Target: DUF3240 domain-containing protein, from Colwellia (the sequence may be a single domain of it): MPEQVIFTLNVPTELKDDVIDNLITFTSITGFNLKKINGYSKEHSQFDIAEQVAGYRAIYQIEVLIALKEVQHLKASLNPICQPAKLKYWLTPVIESAHF
Starting binder, a nanobody, numbered straight along the chain: DVQLVESGGGLVHPGGSLRLSCAASGRSVGDFPIGWFRQAPGKDREFVAAIGFNGIRTYYADSVQGRFTISRDNDKNSVYLQMNSLKPEDTAVYYCAASRYSSGYRDESNVDYWGRGTQVTVSS

In silico complex, binder last:
Amino acid sequence: MPEQVIFTLNVPTELKDDVIDNLITFTSITGFNLKKINGYSKEHSQFDIAEQVAGYRAIYQIEVLIALKEVQHLKASLNPICQPAKLKYWLTPVIESAHF
Amino acid sequence: DVQLVESGGGLVHPGGSLRLSCAASGRSVGDFPIGWFRQAPGKDREFVAAIGFNGIRTYYADSVQGRFTISRDNDKNSVYLQMNSLKPEDTAVYYCAASRYSSGYRDESNVDYWGRGTQVTVSS
Repeated sequence: MPEQVIFTLNVPTELKDDVIDNLITFTSITGFNLKKINGYSKEHSQFDIAEQVAGYRAIYQIEVLIALKEVQHLKASLNPICQPAKLKYWLTPVIESAHF
Repeated sequence: DVQLVESGGGLVHPGGSLRLSCAASGRSVGDFPIGWFRQAPGKDREFVAAIGFNGIRTYYADSVQGRFTISRDNDKNSVYLQMNSLKPEDTAVYYCAASRYSSGYRDESNVDYWGRGTQVTVSS
């Protein structure tokens, strides 16, 4: 079992600020990365009109390096924001994390 | 679904104070940005104040900034609006509102659930 993982979360624009605010106050991490990406999905029922024409939607991807034992606390803190929108996350094991 | 019930309205003299309550049932107040709108007779409903998820951010209309304070009590599943230094212009029906996300706090179209309203009257 890895000691640390990268918690990756895809976030629509409307919820980006709420998620960022939650992460800034979450005590078991030292920081996170934010990337703007284009999300392509085979499920089109949730696209607005502009997204349906373009075939994708602009979303944000957040990556958080976190101890595996703290993932449940992080998920719990994000649940009110993320669960109603059924936001997707995944965990990537980290072989090593250190400072030079 | 959430049910929102406002209380605490009434008649008060100018300069007085009232505390409005919005009690939620069915869902947690922490599951939504919660806000207050008001509607005076003959006017459009306007934004007053909002509190984001878990109380992280608060927002106020310019007309109430510094006089009104919004807060949340998750244990009582309620949101409060403390209204101080009340003016006759504050006379309105006040509505509690639960919205989808914090960045749309002023936008009525972002509101999923409304309370029935409580009357506030500021009069000499």
The structures and the effects described here all came from a structure prediction model's view of the interface, and no experiment has confirmed any of them.

The first mutant carried one swap, Tyr101 to Asn, in CDR3. In the starting design, the Tyr101 side chain lay against Glu14 of the target. If tested, this mutant should come out behind the starting design, which stayed the best design so far. The model could not settle on a dependable placement for Asn101, so there were no new contacts to read, and the cause of the predicted loss remained open.

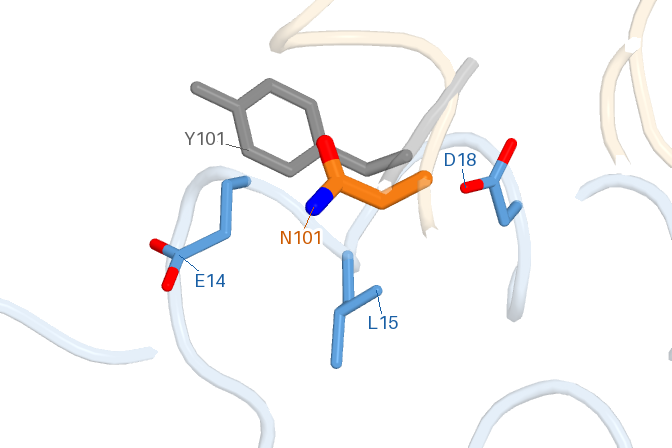
Tyr101 to Asn, with the old side chain in gray, the new one in orange and the target's Glu14, Leu15 and Asp18 in blue. Throughout, dashed lines are the polar contacts of just the one model drawn; the text counts only contacts that most of the models share.

The next mutant combined two CDR2 swaps, Phe53 to Leu and Arg57 to Lys. Phe53 sat against the target's Asp18, Pro80 and Ile81, while Arg57 lay along Asp21 and formed a salt bridge with it. The mutant's predicted grip on the target was looser than before, and neither swap was kept. The new side chains had no reliable placement. Leu is still greasy and Lys still positive, so the result hinted that at least one of the two positions needed more than its general character preserved. The pair was not separated, so neither swap could be blamed.

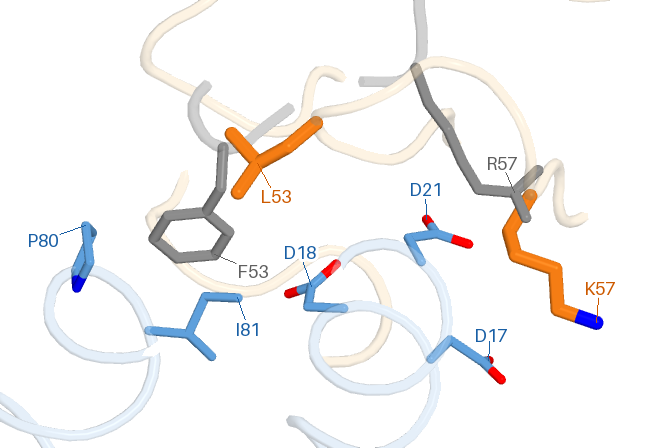
Phe53 to Leu and Arg57 to Lys, shown with target residues Asp17, Asp18, Asp21, Pro80 and Ile81.

Another double mutant paired Ile56 to Asn in CDR2 with Tyr101 to Thr in CDR3. Ile56 made only slight contact with the target's Asp21, and Tyr101 covered Glu14. Set against the best design so far, the mutant's predicted affinity came out behind, so the starting design was retained. Neither new residue could be placed with confidence. Both swaps put a smaller, more polar side chain at the interface, which may have cost contact, but the share of each was unknown.

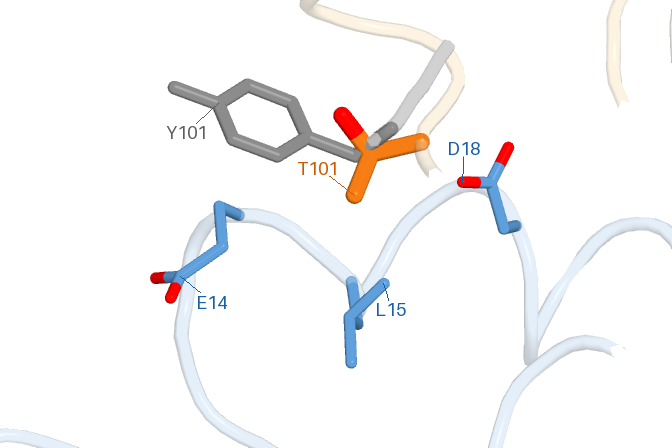
The Tyr101 to Thr swap, with Glu14, Leu15 and Asp18 of the target.

Two CDR3 swaps came together in the following mutant, Ser99 to Gln and Asp112 to Leu. Neither old residue had a steady contact with the target. The mutant was predicted to show much stronger binding than the starting design, and it became the best design so far, with both swaps carried forward. Gln99 and Leu112 did not touch the target steadily either. The changes appeared in CDR2, where Ile56 now rested on the target's Thr25 and Arg57 reached Asp17, adding a second salt bridge to the one with Asp21. The extra charge pairing may account for part of the predicted gain, but the contacts did not show how the two swaps brought it about, or which of them mattered.

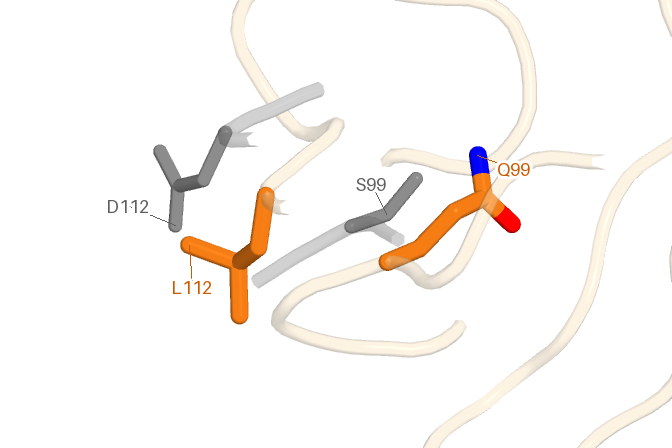
Ser99 to Gln and Asp112 to Leu, where no target residue is close enough to be drawn.

With Gln99 and Leu112 in place, Tyr101 was swapped to Gly. Tyr101 still lay against the target's Glu14. The swap was predicted to be unfavorable for binding, and Tyr101 stayed. Gly101 only grazed Glu14, Leu15 and Asp18. Other CDR3 residues picked up contacts: Arg100 lay on Glu14, Ser102 formed a backbone-to-backbone hydrogen bond with Glu14, and the Ser103 side chain hydrogen-bonded to the backbone of Thr13. In CDR2, however, Phe53 lost Pro80, Ile56 lost Asp21, and Arg57 lost its salt bridge with Asp17. Gly has no side chain to hold a surface, and the new contacts apparently did not make up for those lost.

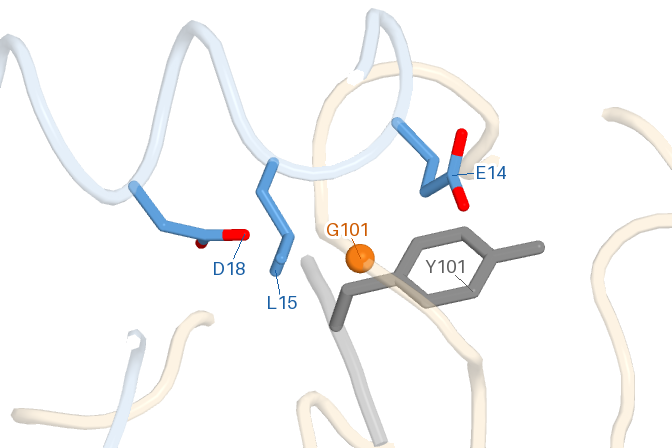
Tyr101 to Gly, with the target's Glu14, Leu15 and Asp18.

Ser102, also in CDR3, was swapped to Asn. The Ser had made two hydrogen bonds to the target's Asp18, one from its backbone and one from its side chain. If tested, the mutant should come out far behind the best design so far, which did not change. Asn102 had no trustworthy placement. Asn can also form hydrogen bonds, so polarity alone did not seem to be enough here, and its larger size may have been the problem.

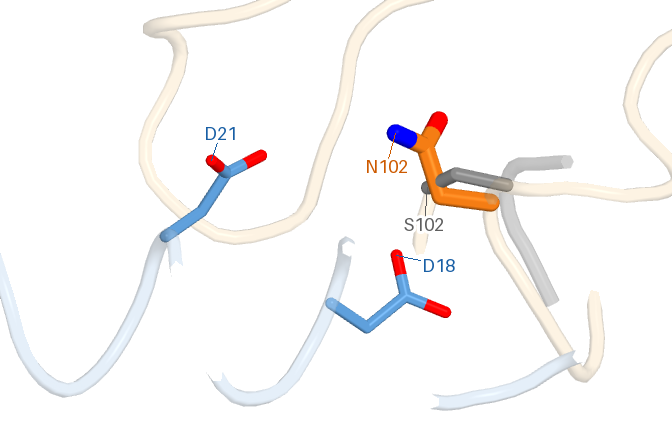
Ser102 to Asn, beside Asp18 and Asp21 of the target.

A further CDR2 pair was Phe53 to Lys with Arg57 to Asn. Phe53 covered the target's Asp18, Pro80 and Ile81, and Arg57 held salt bridges with both Asp17 and Asp21. The mutant's predicted grip was far looser than before, and both original residues were kept. No new contacts could be read with confidence. Asn carries no charge and so cannot form a salt bridge with either Asp, which probably contributed, although the Lys at position 53 was never tested apart from it.

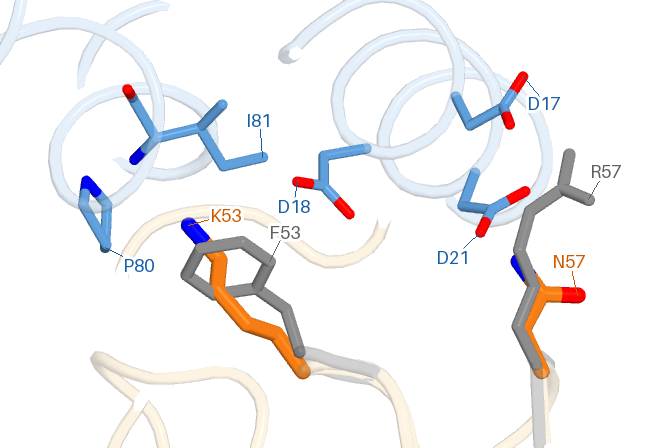
Phe53 to Lys and Arg57 to Asn, with the mutant laid onto the earlier design's pose and the target's Asp17, Asp18, Asp21, Pro80 and Ile81 drawn.

Ile56 to His was a single swap in CDR2. By this stage Ile56 sat against both Asp21 and Thr25 of the target. The mutant's predicted affinity came out behind that of the best design so far, and Ile56 remained. His56 kept Asp21 but lost Thr25, while Tyr101 gained a contact with Leu15. The more polar His ring seemed to cover less of the target than Ile had, and the gain at Tyr101 did not offset that.

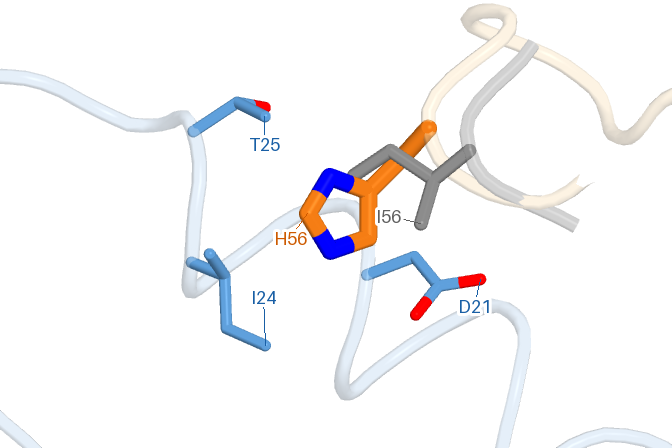
Ile56 to His, with target residues Asp21, Ile24 and Thr25.

The next mutant joined Phe53 to Thr in CDR2 with Tyr101 to Phe in CDR3. Phe53 lay over the target's Asp18, Pro80 and Ile81, and Tyr101 over Glu14. This mutant was expected to show much weaker binding than the best design so far, so neither swap was adopted. Neither new side chain was placed dependably. Thr is much smaller than Phe and has no aromatic ring, so lost cover over Pro80 and Ile81 is a plausible cause, but the swap at 101 may have played a part too.

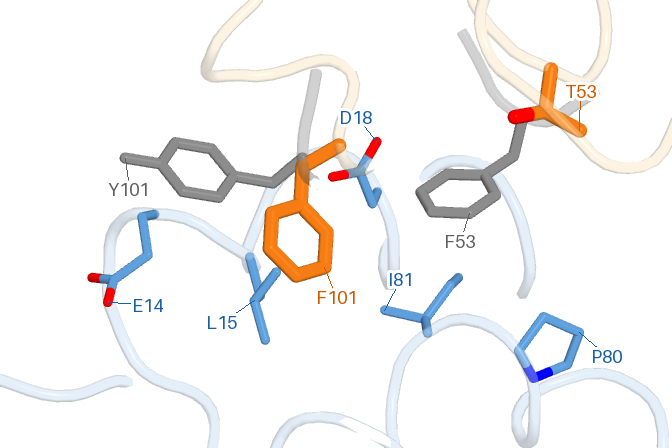
Tyr101 to Phe and Phe53 to Thr, with the target's Glu14, Leu15, Asp18, Pro80 and Ile81.

Val29 to Ile, in CDR1, was combined with Tyr101 to Asn, the CDR3 swap first tried in the starting design. Val29 had no steady contact with the target, and Tyr101 rested on Glu14. Together the swaps were predicted to be favorable for binding, and the mutant became the best design so far, carrying Ile29 and Asn101 forward. Ile29 still made no steady contact, while Asn101 kept its place against Glu14. Asn54 gained a hydrogen bond to the target's Thr25, and Ser103 settled against Glu14. The smaller Asn may have left room for Ser103. Why Asn101 did better here than in the starting design was unclear, since Ile29, Gln99 and Leu112 were all present this time.

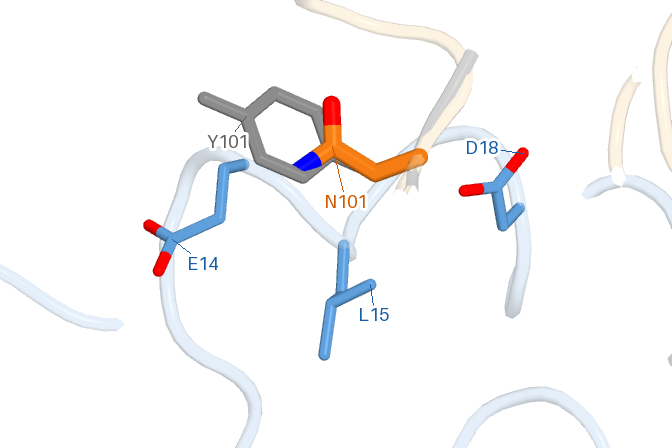
Tyr101 to Asn, with Glu14, Leu15 and Asp18 of the target.

Ser103 in CDR3 was swapped to Gly. Its side chain had hydrogen-bonded to the backbone of the target's Glu14 and also lay against that residue. If tested, the mutant should come out far behind the best design so far, and Ser103 was kept. The model gave no dependable placement for Gly103. With no side chain, Gly cannot make the hydrogen bond that Ser103 made, which is the likeliest reason for the predicted loss.

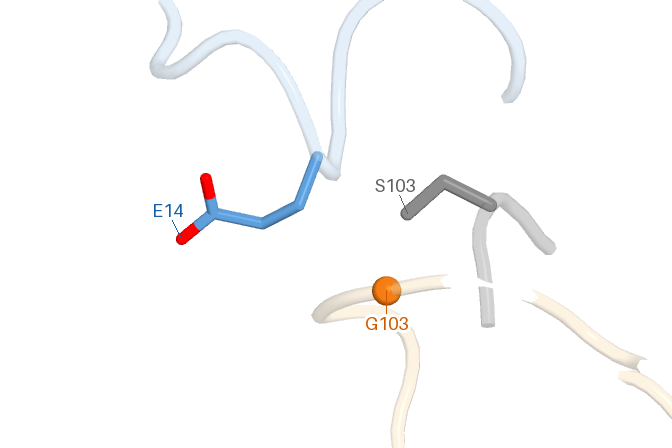
Ser103 to Gly, with the mutant laid onto the earlier design's pose and the target's Glu14 drawn.

The same position was then swapped from Ser103 to Glu, replacing the same hydrogen bond and contact at Glu14. The mutant's predicted grip was looser than before, and Ser103 stayed again. Glu103 still lay against the target's Glu14, but this put two negative charges close together. Their repulsion probably worked against binding.

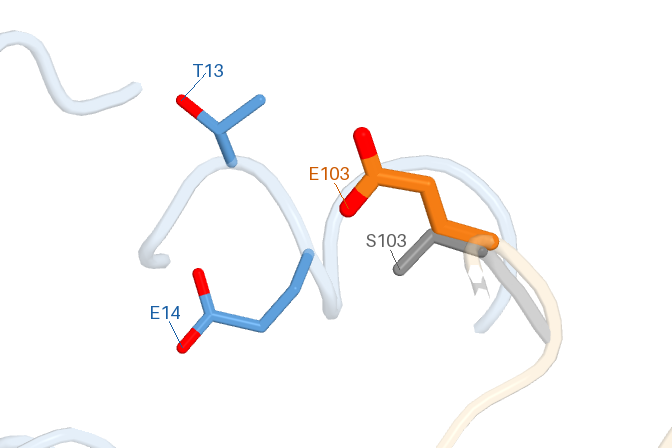
Ser103 to Glu, near the target's Thr13 and Glu14.

Two CDR3 swaps followed in one mutant, Gln99 to Leu and Asn101 to Gly. Gln99 had no steady contact with the target, and Asn101 lay against Glu14. The predicted affinity came out behind that of the best design so far, and both swaps were dropped. Leu99 made no steady contact, and Gly101 only brushed Glu14, Leu15 and Asp18. Tyr59 gained a hydrogen bond to Asp17, Arg100 a contact with Glu14, and Ser102 a backbone-to-backbone hydrogen bond with Glu14. Against that, Phe53 lost Pro80, and Asn54 lost its hydrogen bonds to Thr25 and the backbone of Asp21. As with the earlier Gly101 mutant, the missing side chain may have loosened the arrangement, though Leu99 could not be ruled out.

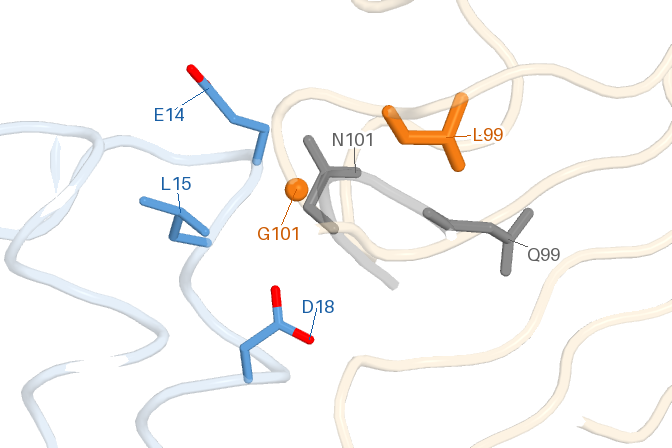
Asn101 to Gly and Gln99 to Leu, with the target's Glu14, Leu15 and Asp18.

Ile56 to Val in CDR2 came together with Ser102 to Tyr in CDR3. Ile56 sat on the target's Asp21 and Thr25, and Ser102 made its two hydrogen bonds to Asp18. This mutant was predicted to show much weaker binding than the best design so far, which stood unchanged. Neither new residue had a reliable placement. Tyr is far bulkier than Ser and may not have fitted beside Asp18, but the effect of Val56 was not separated from it.

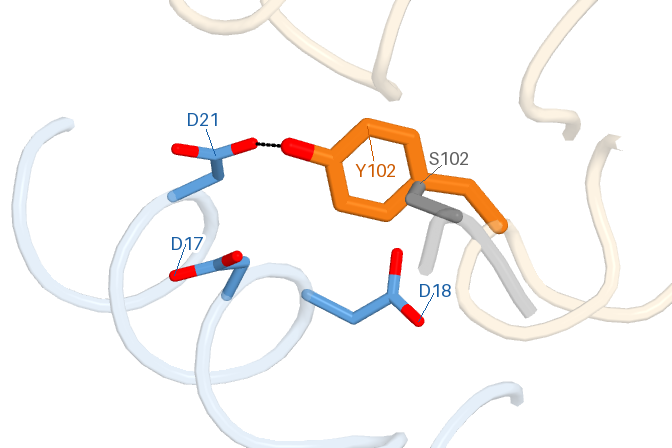
Ser102 to Tyr, with Asp17, Asp18 and Asp21 of the target.

The next pair sat side by side in CDR2, Phe53 to Tyr and Asn54 to Pro. Phe53 covered the target's Asp18, Pro80 and Ile81. The Asn54 side chain lay on Asp21 and hydrogen-bonded to its backbone and to Thr25. The pair was predicted to be strongly unfavorable for binding, and both original residues were retained. No contacts could be read for the new ones. Pro's side chain cannot hydrogen-bond, so the loss of Asn54's bonds probably mattered, but Tyr53 was not tested alone.

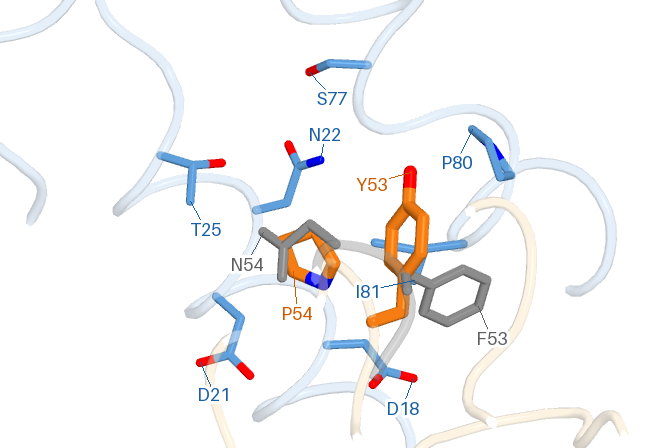
Phe53 to Tyr and Asn54 to Pro, with the target's Asp18, Asp21, Asn22, Thr25, Ser77, Pro80 and Ile81.

Ile56 was next swapped to Tyr, on its own. The Ile had rested on the target's Asp21 and Thr25. If tested, this mutant should come out ahead of the best design so far, and it took over that place with Tyr56 carried forward. Tyr56 kept both contacts and added Ile24. The larger aromatic side chain probably covered more of the target's surface than Ile could.

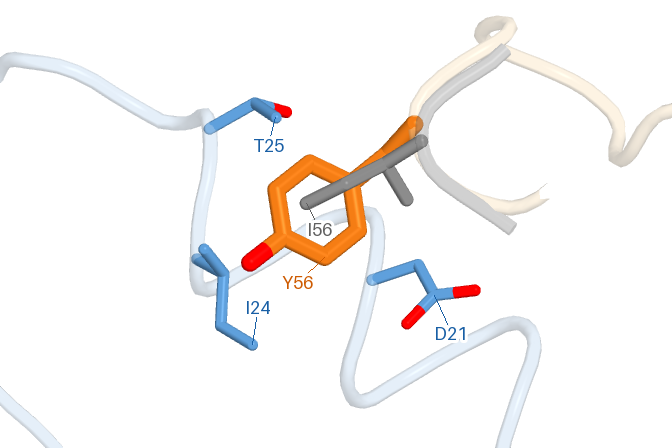
Ile56 to Tyr, with target residues Asp21, Ile24 and Thr25.

Asp31 to Asn in CDR1 was paired with Phe53 to Pro in CDR2. Asp31 had only a marginal contact with the target's Pro80, and Phe53 covered Asp18, Pro80 and Ile81. The mutant's predicted grip was far looser than before, and neither swap was kept. Asn31 touched Pro80 as lightly as Asp31 had, while Pro53 held on to Asp18 but lost Pro80 and Ile81. The smaller, non-aromatic Pro probably gave up too much greasy contact, though the two swaps were not tested apart.

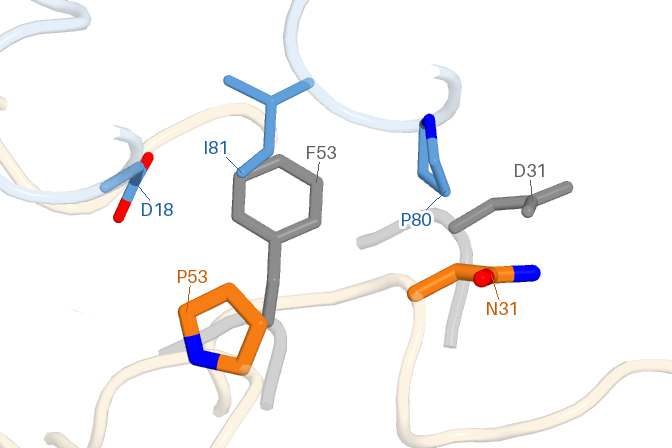
Phe53 to Pro and Asp31 to Asn, with the target's Asp18, Pro80 and Ile81.

The best design overall was therefore the Tyr56 mutant, which differed from the start by Val29 to Ile, Ile56 to Tyr, Ser99 to Gln, Tyr101 to Asn and Asp112 to Leu. It was predicted to bind far more strongly than the starting design, through an interface the model placed with confidence.

Final design: DVQLVESGGGLVHPGGSLRLSCAASGRSIGDFPIGWFRQAPGKDREFVAAIGFNGYRTYYADSVQGRFTISRDNDKNSVYLQMNSLKPEDTAVYYCAAQRNSSGYRDESNVLYWGRGTQVTVSS

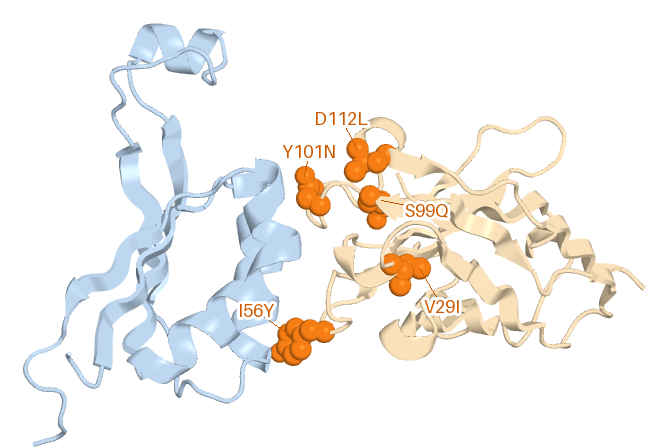
The whole final complex, with the target in pale blue, the binder in pale orange and the side chains that differ from the start as orange spheres.

Taken together, the predictions favored a binder that matched a strongly acidic stretch of helix on the target (Glu14, Asp17, Asp18 and Asp21) and also covered the greasier surface beside it. At position 53 they favored Phe, over Asp18, Pro80 and Ile81. Leu, Lys, Thr, Tyr and Pro all fell behind there, though always alongside another swap. At 56 they favored the large aromatic side chain of Tyr, which came out ahead of Ile, while Ile came out ahead of His, each in a single swap.

Arg57 supplied positive charge for the acidic side, with a salt bridge to Asp21 in the final design. Lys and Asn both lost there, but only in company with changes at 53. Asn54 offered hydrogen bonds to Thr25 and the backbone of Asp21, and Pro there looked like a poor choice, again with the doubt of a paired swap.

In CDR3, the predictions favored keeping Ser at both 102 and 103. Asn alone at 102 was predicted to be much worse, as was Tyr in a pair, which suggests a small polar residue beside Asp18. At 103, Gly lost the hydrogen bond to Glu14, and Glu brought a second negative charge up to it. Position 101 depended on its surroundings: Asn trailed Tyr in the starting design but was part of a favored pair later, while Gly fell behind both times. The benefit of Gln99 and Leu112 was predicted to be large, but it came from the pair and had no direct contact to explain it, so it is the least certain lesson to carry to another binder.